# Reshaping a minibinder around a target tyrosine

A tyrosine stood at the heart of the target site, on a helix that also presented aliphatic side chains and arginines. The target was a bacteriocin immunity protein from Ligilactobacillus, or possibly one domain of it, and its partner was a helical minibinder of 78 residues. All structures and binding effects described here were computed, not measured.

Target sequence: MIKSKKYLAAKANELVAAFAKQAPANPNLEEVIKQAQAELEARQIAPQNIVEQLVLDSYRICRLSHLKVNDEAFQLLKEMEALSRERSILPFFRYDPWT

Starting binder sequence: MSREEFRAAALDLISGAFYAFGPGDTDWLFDMVINHEFPGDEAVRAELRELKARSKEAVKEAKSDEEQYEAVKKVVNS

In silico complex, binder last:
């Protein structure tokens, strides 16, 4: 399904805010979450790319710093990763109706 | 990277991921490693996909998180 940019930005904001509340306490993790929120507010980068980077950074920080991630935070990471694969109808519609 | 060095690196990544996130979503954790730690190295990615398949089979009879972790660890070390 192709989604609007407005929908994707709203969903990304919702998931990142929820993840901020559930994530384990760690200064590096707090920094990458704040960076993702600032990037979503700035609207210079596609929401899918913002959440993709946040998922990668969070995954690596949690792995390398031995942070236990509760089930709610893990589910939110998986939802953000799924959102990162969503396609927008505007930038790529003219080339491929599925992008 | 030698095959032995590759398996050691893969085990380290998988063990750290299982510690942080638990063994409950083996497919997701392997996919994070396959898609993001070894981009552009298709031989490594193919070997990781084979380990993923063997790990899924190995965890079918596991009855606890610890048994799942040990089954995956055994597969990766084999």
């Amino acid at each position: 399904m192709i989604k609007s940019k407005k929908y994707l930005a709203a969903k990304a904001n919702e998931l990142v805010a929820a993840f901020a509340k559930q994530a384990p306490a760690n200064p590096n993790l707090e920094e990458v979450i704040k960076q993702a929120q600032a990037e979503l507010e700035a609207r210079q980068i596609a929401p899918q790319n913002i959440v993709e980077q946040l998922v990668l950074d969070s995954y690596r920080i949690c792995r390398l710093s031995h942070l236990k991630v509760n089930d709610e935070a893990f589910q939110l990471l998986k939802e953000m990763e799924a959102l990162s694969r969503e396609r927008s109808i505007l930038p790529f519609f003219r080339y491929d109706p599925w992008t | 990277m030698s095959r032995e060095e590759f398996r050691a690196a893969a085990l380290d990544l998988i063990s750290g991921a299982f510690y942080a996130f638990g063994p409950g979503d083996t497919d997701w954790l392997f996919d994070m490693v396959i898609n993001h730690e070894f981009p552009g190295d298709e031989a490594v990615r193919a070997e990781l996909r084979e380990l993923k398949a063997r790990s899924k089979e190995a965890v079918k009879e596991a009855k606890s998180d610890e048994e799942q972790y040990e089954a995956v660890k055994k597969v990766v070390n084999s």

In the starting model, that tyrosine, Y59, met A17 and F21 from the binder's first helix and M32 from its second. Binder W28 lay against target V55, F74, K78 and E81, while binder D25 and E37 formed salt bridges with target K78 and R60, respectively. Each step made substitutions in the parent, meaning the best design up to that point, and was judged against it.

## Step 1: M32F

Versus the parent, M32F was predicted to bind worse. The methionine in the binder's second helix had rested against target Y59. The variant could not be placed reliably on the target, so the new contacts were unknown and offered no explanation. The starting design remained the parent.

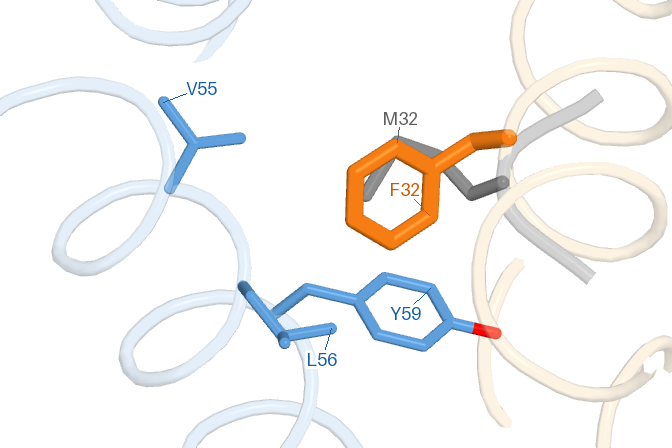
M32F beside target V55, L56 and Y59, with the old side chain in gray, the new one in orange and target residues in blue. Throughout, dashed lines are the polar contacts of just the one model drawn; the text goes by what most predictions agree on, which may be fewer bonds.

## Step 2: F21W+V33M

In the F21W+V33M mutant, predicted binding was diminished. Binder F21, in the first helix, had nestled among target Y59, C62, V69, F74 and L77, whereas V33, in the second, had only grazed Y59. No trustworthy model of the new complex emerged. Disturbing F21's hydrophobic surroundings seemed the likelier cause, but this step could not separate the substitutions. Neither was kept.

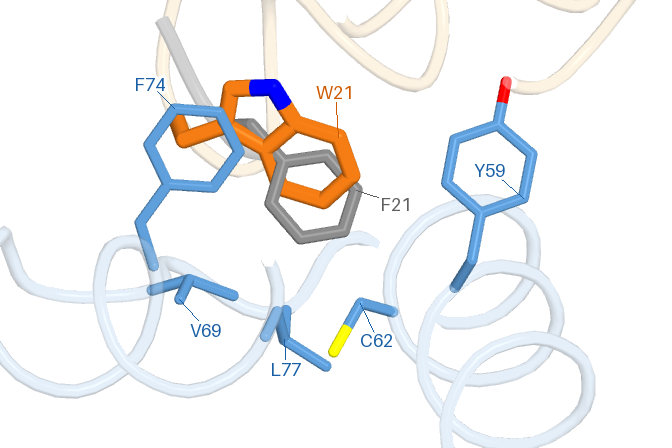
F21W with target Y59, C62, V69, F74 and L77.

## Step 3: A17W+Y19D

What A17W+Y19D did to predicted binding was reduce it sharply. In the parent's first helix, A17 had touched target Y59, and Y19 had leaned on the target's loop residues H66 and K68. The variant's binding geometry was uncertain. Tryptophan may have been too bulky beside Y59, or aspartate a poor replacement for an aromatic ring in a helix, but neither could be blamed alone. Both were discarded.

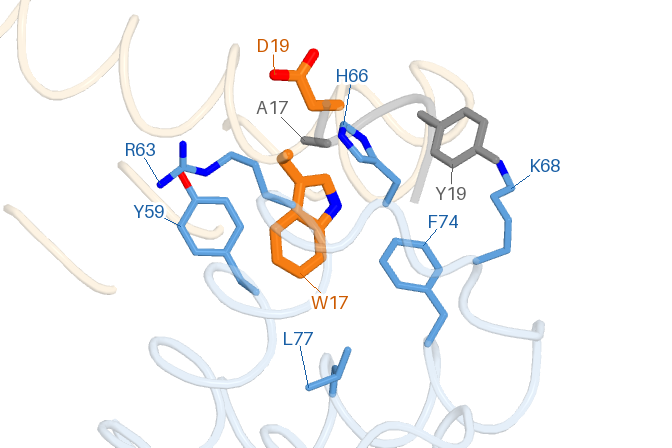
A17W+Y19D with target Y59, R63, H66, K68, F74 and L77.

## Step 4: F21W

When F21W was introduced by itself, computed binding weakened greatly. This showed that the tryptophan could do harm without V33M. Its contacts could not be established, but the target's hydrophobic patch around V69, F74 and L77 plausibly had room for a phenyl ring and not for the larger indole. The binder kept F21.

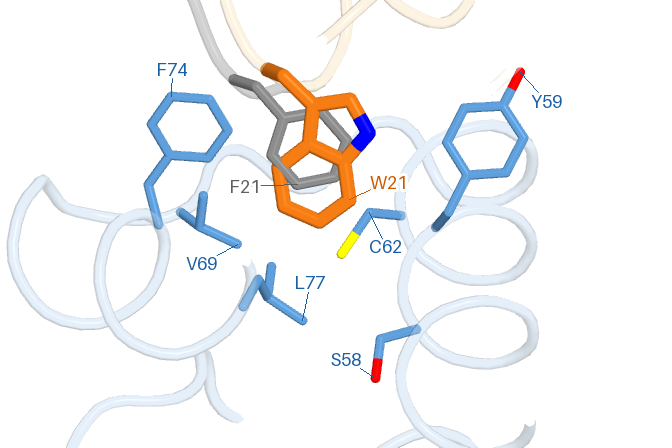
F21W with target S58, Y59, C62, V69, F74 and L77.

## Step 5: D25Y

D25Y was a predicted loss for binding. From the loop between the binder's first two helices, D25 had touched target F74 and paired with K78. The variant gave no dependable arrangement to inspect. A neutral tyrosine cannot form a salt bridge, however, so the missing charge was a reasonable suspect. D25 stayed.

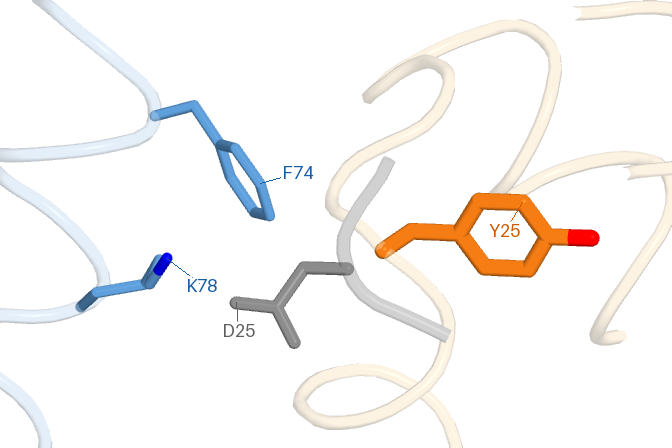
D25Y with target F74 and K78.

## Step 6: Y19Q

Here is what Y19Q did to the binder: it left predicted affinity about unchanged. The tyrosine in the first helix had lain against target H66 and K68, while glutamine only brushed K68. Giving up that contact at no evident cost suggested that the ring contributed little, even though it sat at the interface. The parent was retained.

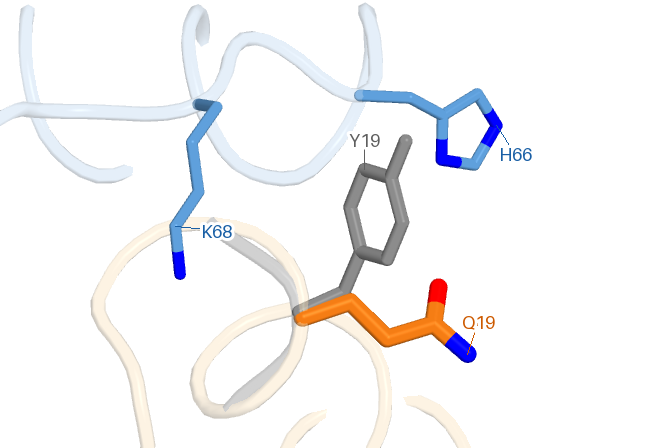
Y19Q with target H66 and K68.

## Step 7: G16Y

Compared with the parent, G16Y was predicted to bind far better. Glycine in the first helix had scarcely reached target R63. Tyrosine lay against Y59, C62 and R63 and hydrogen-bonded to the target backbone at C62 and L67. It probably helped by filling open space with a ring whose polar tip also found partners.

Elsewhere, binder L13 gained a backbone hydrogen bond to target Y59, binder L29 met the same tyrosine, and binder M32 reached target E52. Binder A20 and F21 lost touch with target C62, and F21 also with L77. G16Y became the parent.

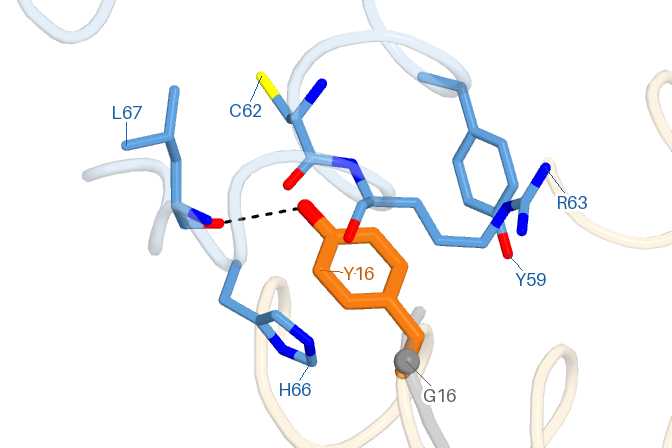
G16Y with target Y59, C62, R63, H66 and L67.

## Step 8: M32F+K52F

In the M32F+K52F mutant, modelled binding was enhanced. Binder M32 by now lay against target E52, V55, L56 and E81, and phenylalanine kept those neighbors. Binder position 52, in the third helix, made no lasting target contact as either residue.

Binder Y16 gained contact with target H66, binder L29 reached target F74, and binder H36 hydrogen-bonded to target E52. Target Y59 lost its hydrogen bond with L13 and its contact with F21. Since M32F alone had hurt in step 1, the gain could have reflected the changed surroundings, K52F or the combination. Both substitutions were carried forward.

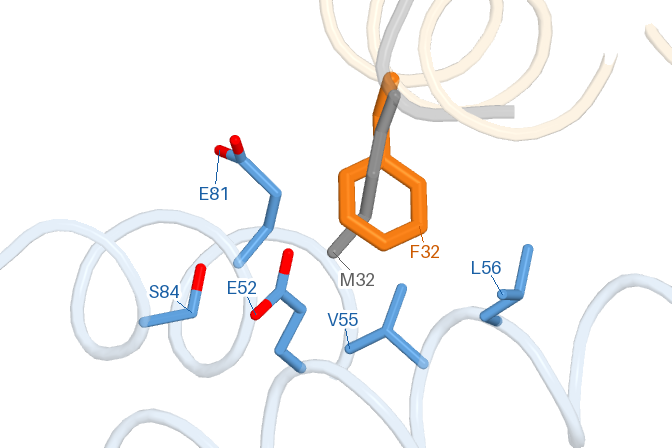
M32F with target E52, V55, L56, E81 and S84.

## Step 9: R45I

The effect of R45I on predicted binding was a large reduction. Neither side chain at this third-helix position engaged the target steadily. Binder F21 regained target Y59, while binder Y16 and L29 lost target H66 and F74, respectively. These shifts did not readily explain so large a drop, and the arginine may instead have supported the binder's own fold. R45 was retained.

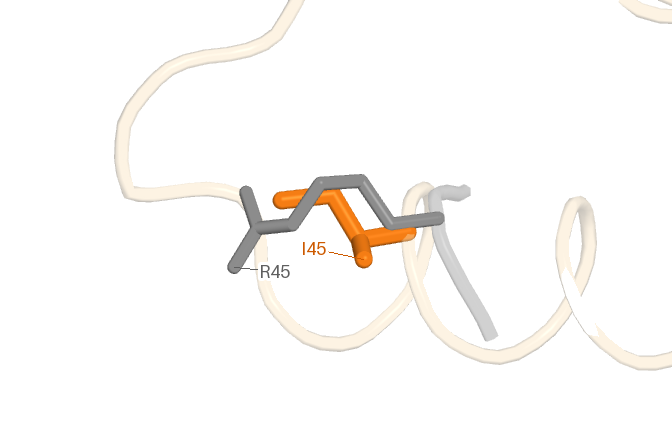
R45I, with no target residue near enough to be drawn.

## Step 10: A17L

Once A17L was introduced, computed binding improved. In this parent, A17 in the first helix no longer held a steady contact with the target, but the longer leucine reached Y59. Binder L13 let go of target R63, and binder L29 of Y59. Leucine seemed to offer a suitable amount of nonpolar surface for the tyrosine ring. Tryptophan in step 3 may have offered too much, although Y19D clouded that comparison. A17L joined the parent.

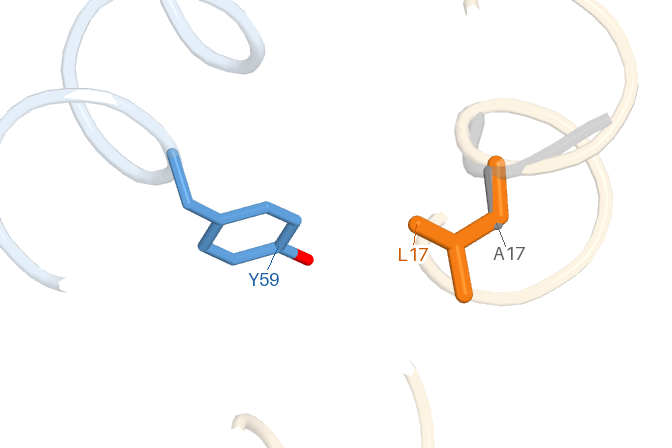
A17L with target Y59.

## Step 11: D41N

D41N was binding-neutral in the prediction. This binder loop position had no persistent target contact before or after, so removing its charge broke no interaction across the interface. Binder D25 picked up contact with target F74 without evident benefit, and the substitution was not adopted.

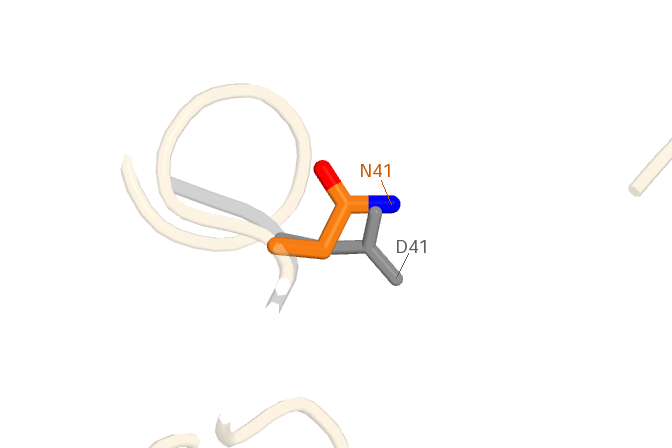
D41N, with no target residue close enough to appear.

## Step 12: Y16G

Here is what Y16G did: it raised predicted affinity. Restoring glycine to the first helix surrendered the ring's contacts with target Y59, C62, R63 and H66, along with its hydrogen bonds to the backbone of C62 and L67. Glycine merely skimmed R63. In exchange, binder D12 and L13 settled against R63, and L13 recovered its backbone hydrogen bond to Y59.

Since step 7, the binder had acquired F32, F52 and L17. Perhaps, with neighboring L17 now covering target Y59, the tyrosine at position 16 had become more obstacle than support. A substitution's value evidently depended on the sequence around it. Y16G was carried forward.

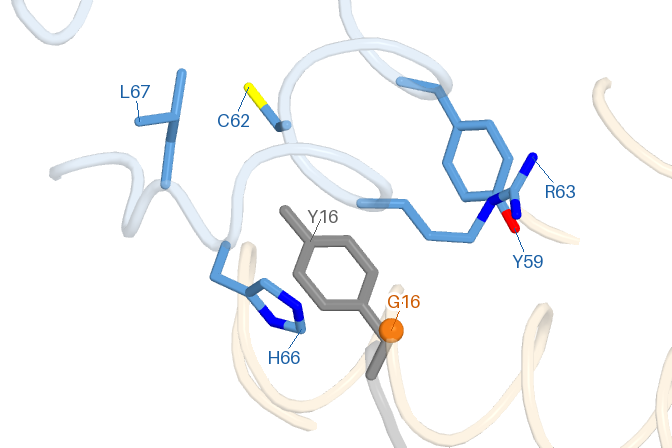
Y16G with target Y59, C62, R63, H66 and L67.

## Step 13: F32M

Versus the parent, F32M was predicted to bind about equally well. Methionine reached from the second helix to the same target residues, E52, V55, L56 and E81. Binder L29 gained target Y59, while binder A20 lost target C62, and binder H36 lost both its contact and its hydrogen bond with target E52. The ring thus appeared dispensable here, a further reason not to credit it alone for step 8. The parent kept F32.

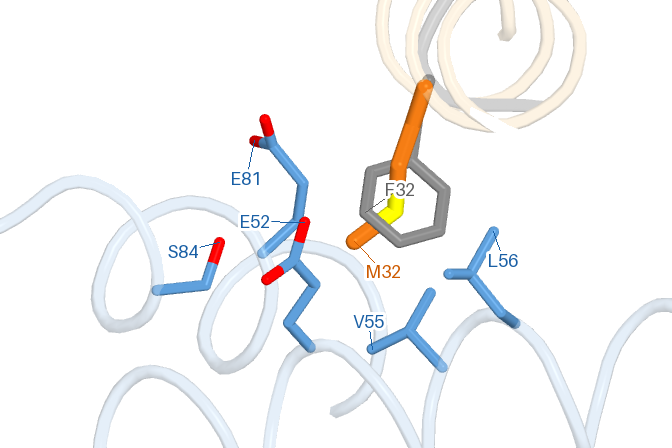
F32M with target E52, V55, L56, E81 and S84.

## Step 14: L13K

In the L13K mutant, modelled binding was essentially preserved. Leucine in the first helix had touched target Y59 and R63 and made a backbone hydrogen bond to Y59. Lysine instead put a positive charge near R63, and binder D12 lost its packing against that arginine. Binder L29 gained contact with Y59, which may have compensated, but the contacts did not clearly account for the tolerance. L13 stayed.

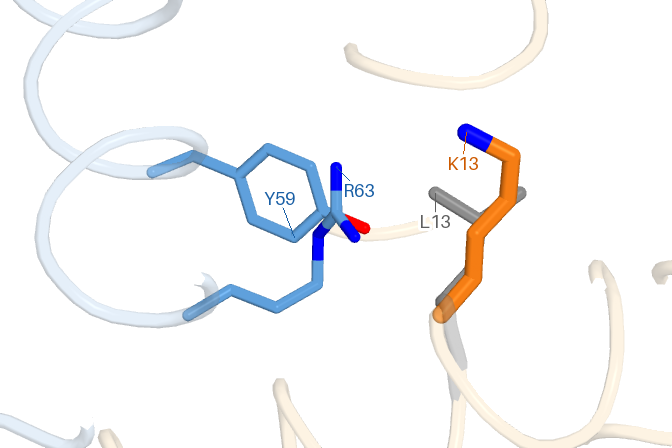
L13K with target Y59 and R63.

## Step 15: W28Y+V33W

What W28Y+V33W did to predicted binding was weaken it severely. Both positions lay in the binder's second helix. W28 had spanned target F74, L77, K78 and E81, whereas tyrosine held only E81. At position 33, tryptophan extended valine's contact with target Y59 to L56 and R60.

Binder L29 replaced binder T26 against target F74, and binder D12 lost its packing on target R63. Losing the broad indole at position 28 was a plausible cause, but crowding at 33 could not be excluded. Neither substitution was kept.

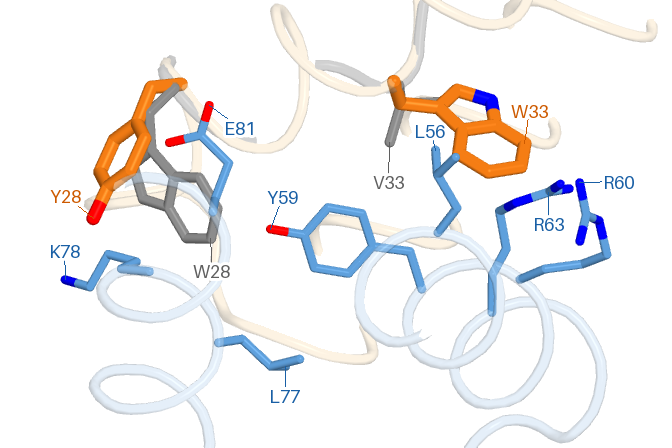
W28Y+V33W with target L56, Y59, R60, R63, L77, K78 and E81.

## Step 16: F32L

With F32L introduced, computed binding stayed about the same. Leucine in the second helix still touched target E52, V55 and L56, but not E81. As with methionine, binder L29 gained target Y59, while binder A20 and H36 lost their hold on target C62 and E52, respectively. In this background, several sizeable hydrophobic side chains apparently covered V55 and L56 adequately. The parent was unchanged.

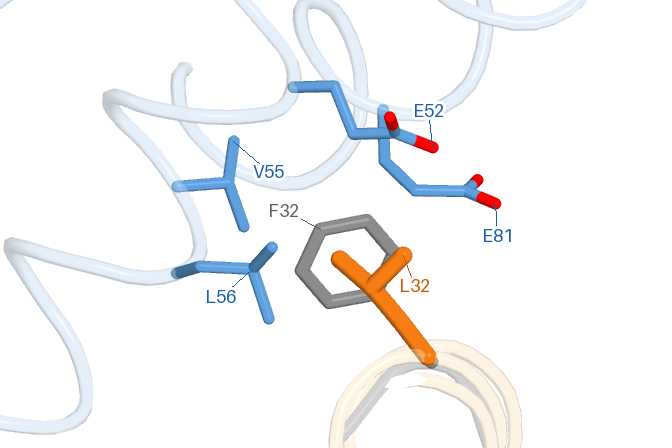
F32L with target E52, V55, L56 and E81.

## The resulting design

The best design was the one from step 12. It differed from the start by A17L+M32F+K52F and was predicted to bind far better, with a confidently modelled interface.

Final binder sequence: MSREEFRAAALDLISGLFYAFGPGDTDWLFDFVINHEFPGDEAVRAELRELFARSKEAVKEAKSDEEQYEAVKKVVNS

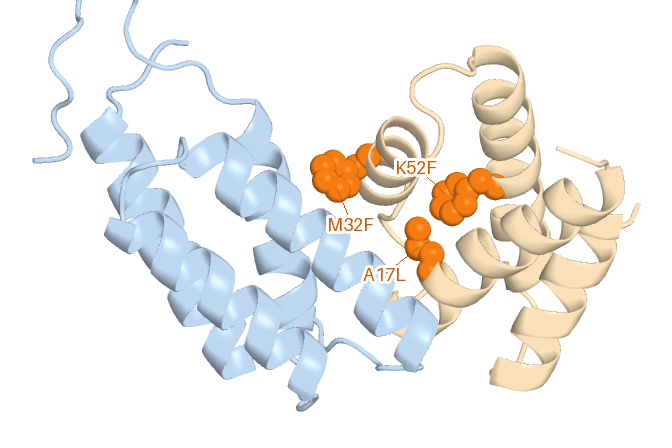
The whole final complex, with the target in pale blue, the binder in pale orange and the side chains that differ from the start as orange spheres.

## What this target wanted from a binder

The predictions favored hydrophobic cover for target Y59, supplied by binder L13, L17, F21 and V33, with leucine preferred over alanine at 17. Against target F74 and L77, they favored phenylalanine at binder position 21 and probably tryptophan at 28. Position 32, facing target V55 and L56, ultimately accepted phenylalanine, methionine or leucine.

Around this core, acidic binder residues met basic target residues: D12 paired with R63, D25 with K78, E37 with R60 and D65 with K68. Of these, only D25 was tested, and aspartate was preferred to tyrosine. Binder positions 13, 19 and 41 tolerated the replacements tried, while position 16 favored tyrosine in the starting sequence and glycine in the later one.

The predictions argued against F21W, D25Y and the pairs A17W+Y19D and W28Y+V33W. They also disfavored R45I, even though that binder position made no steady contact with the target.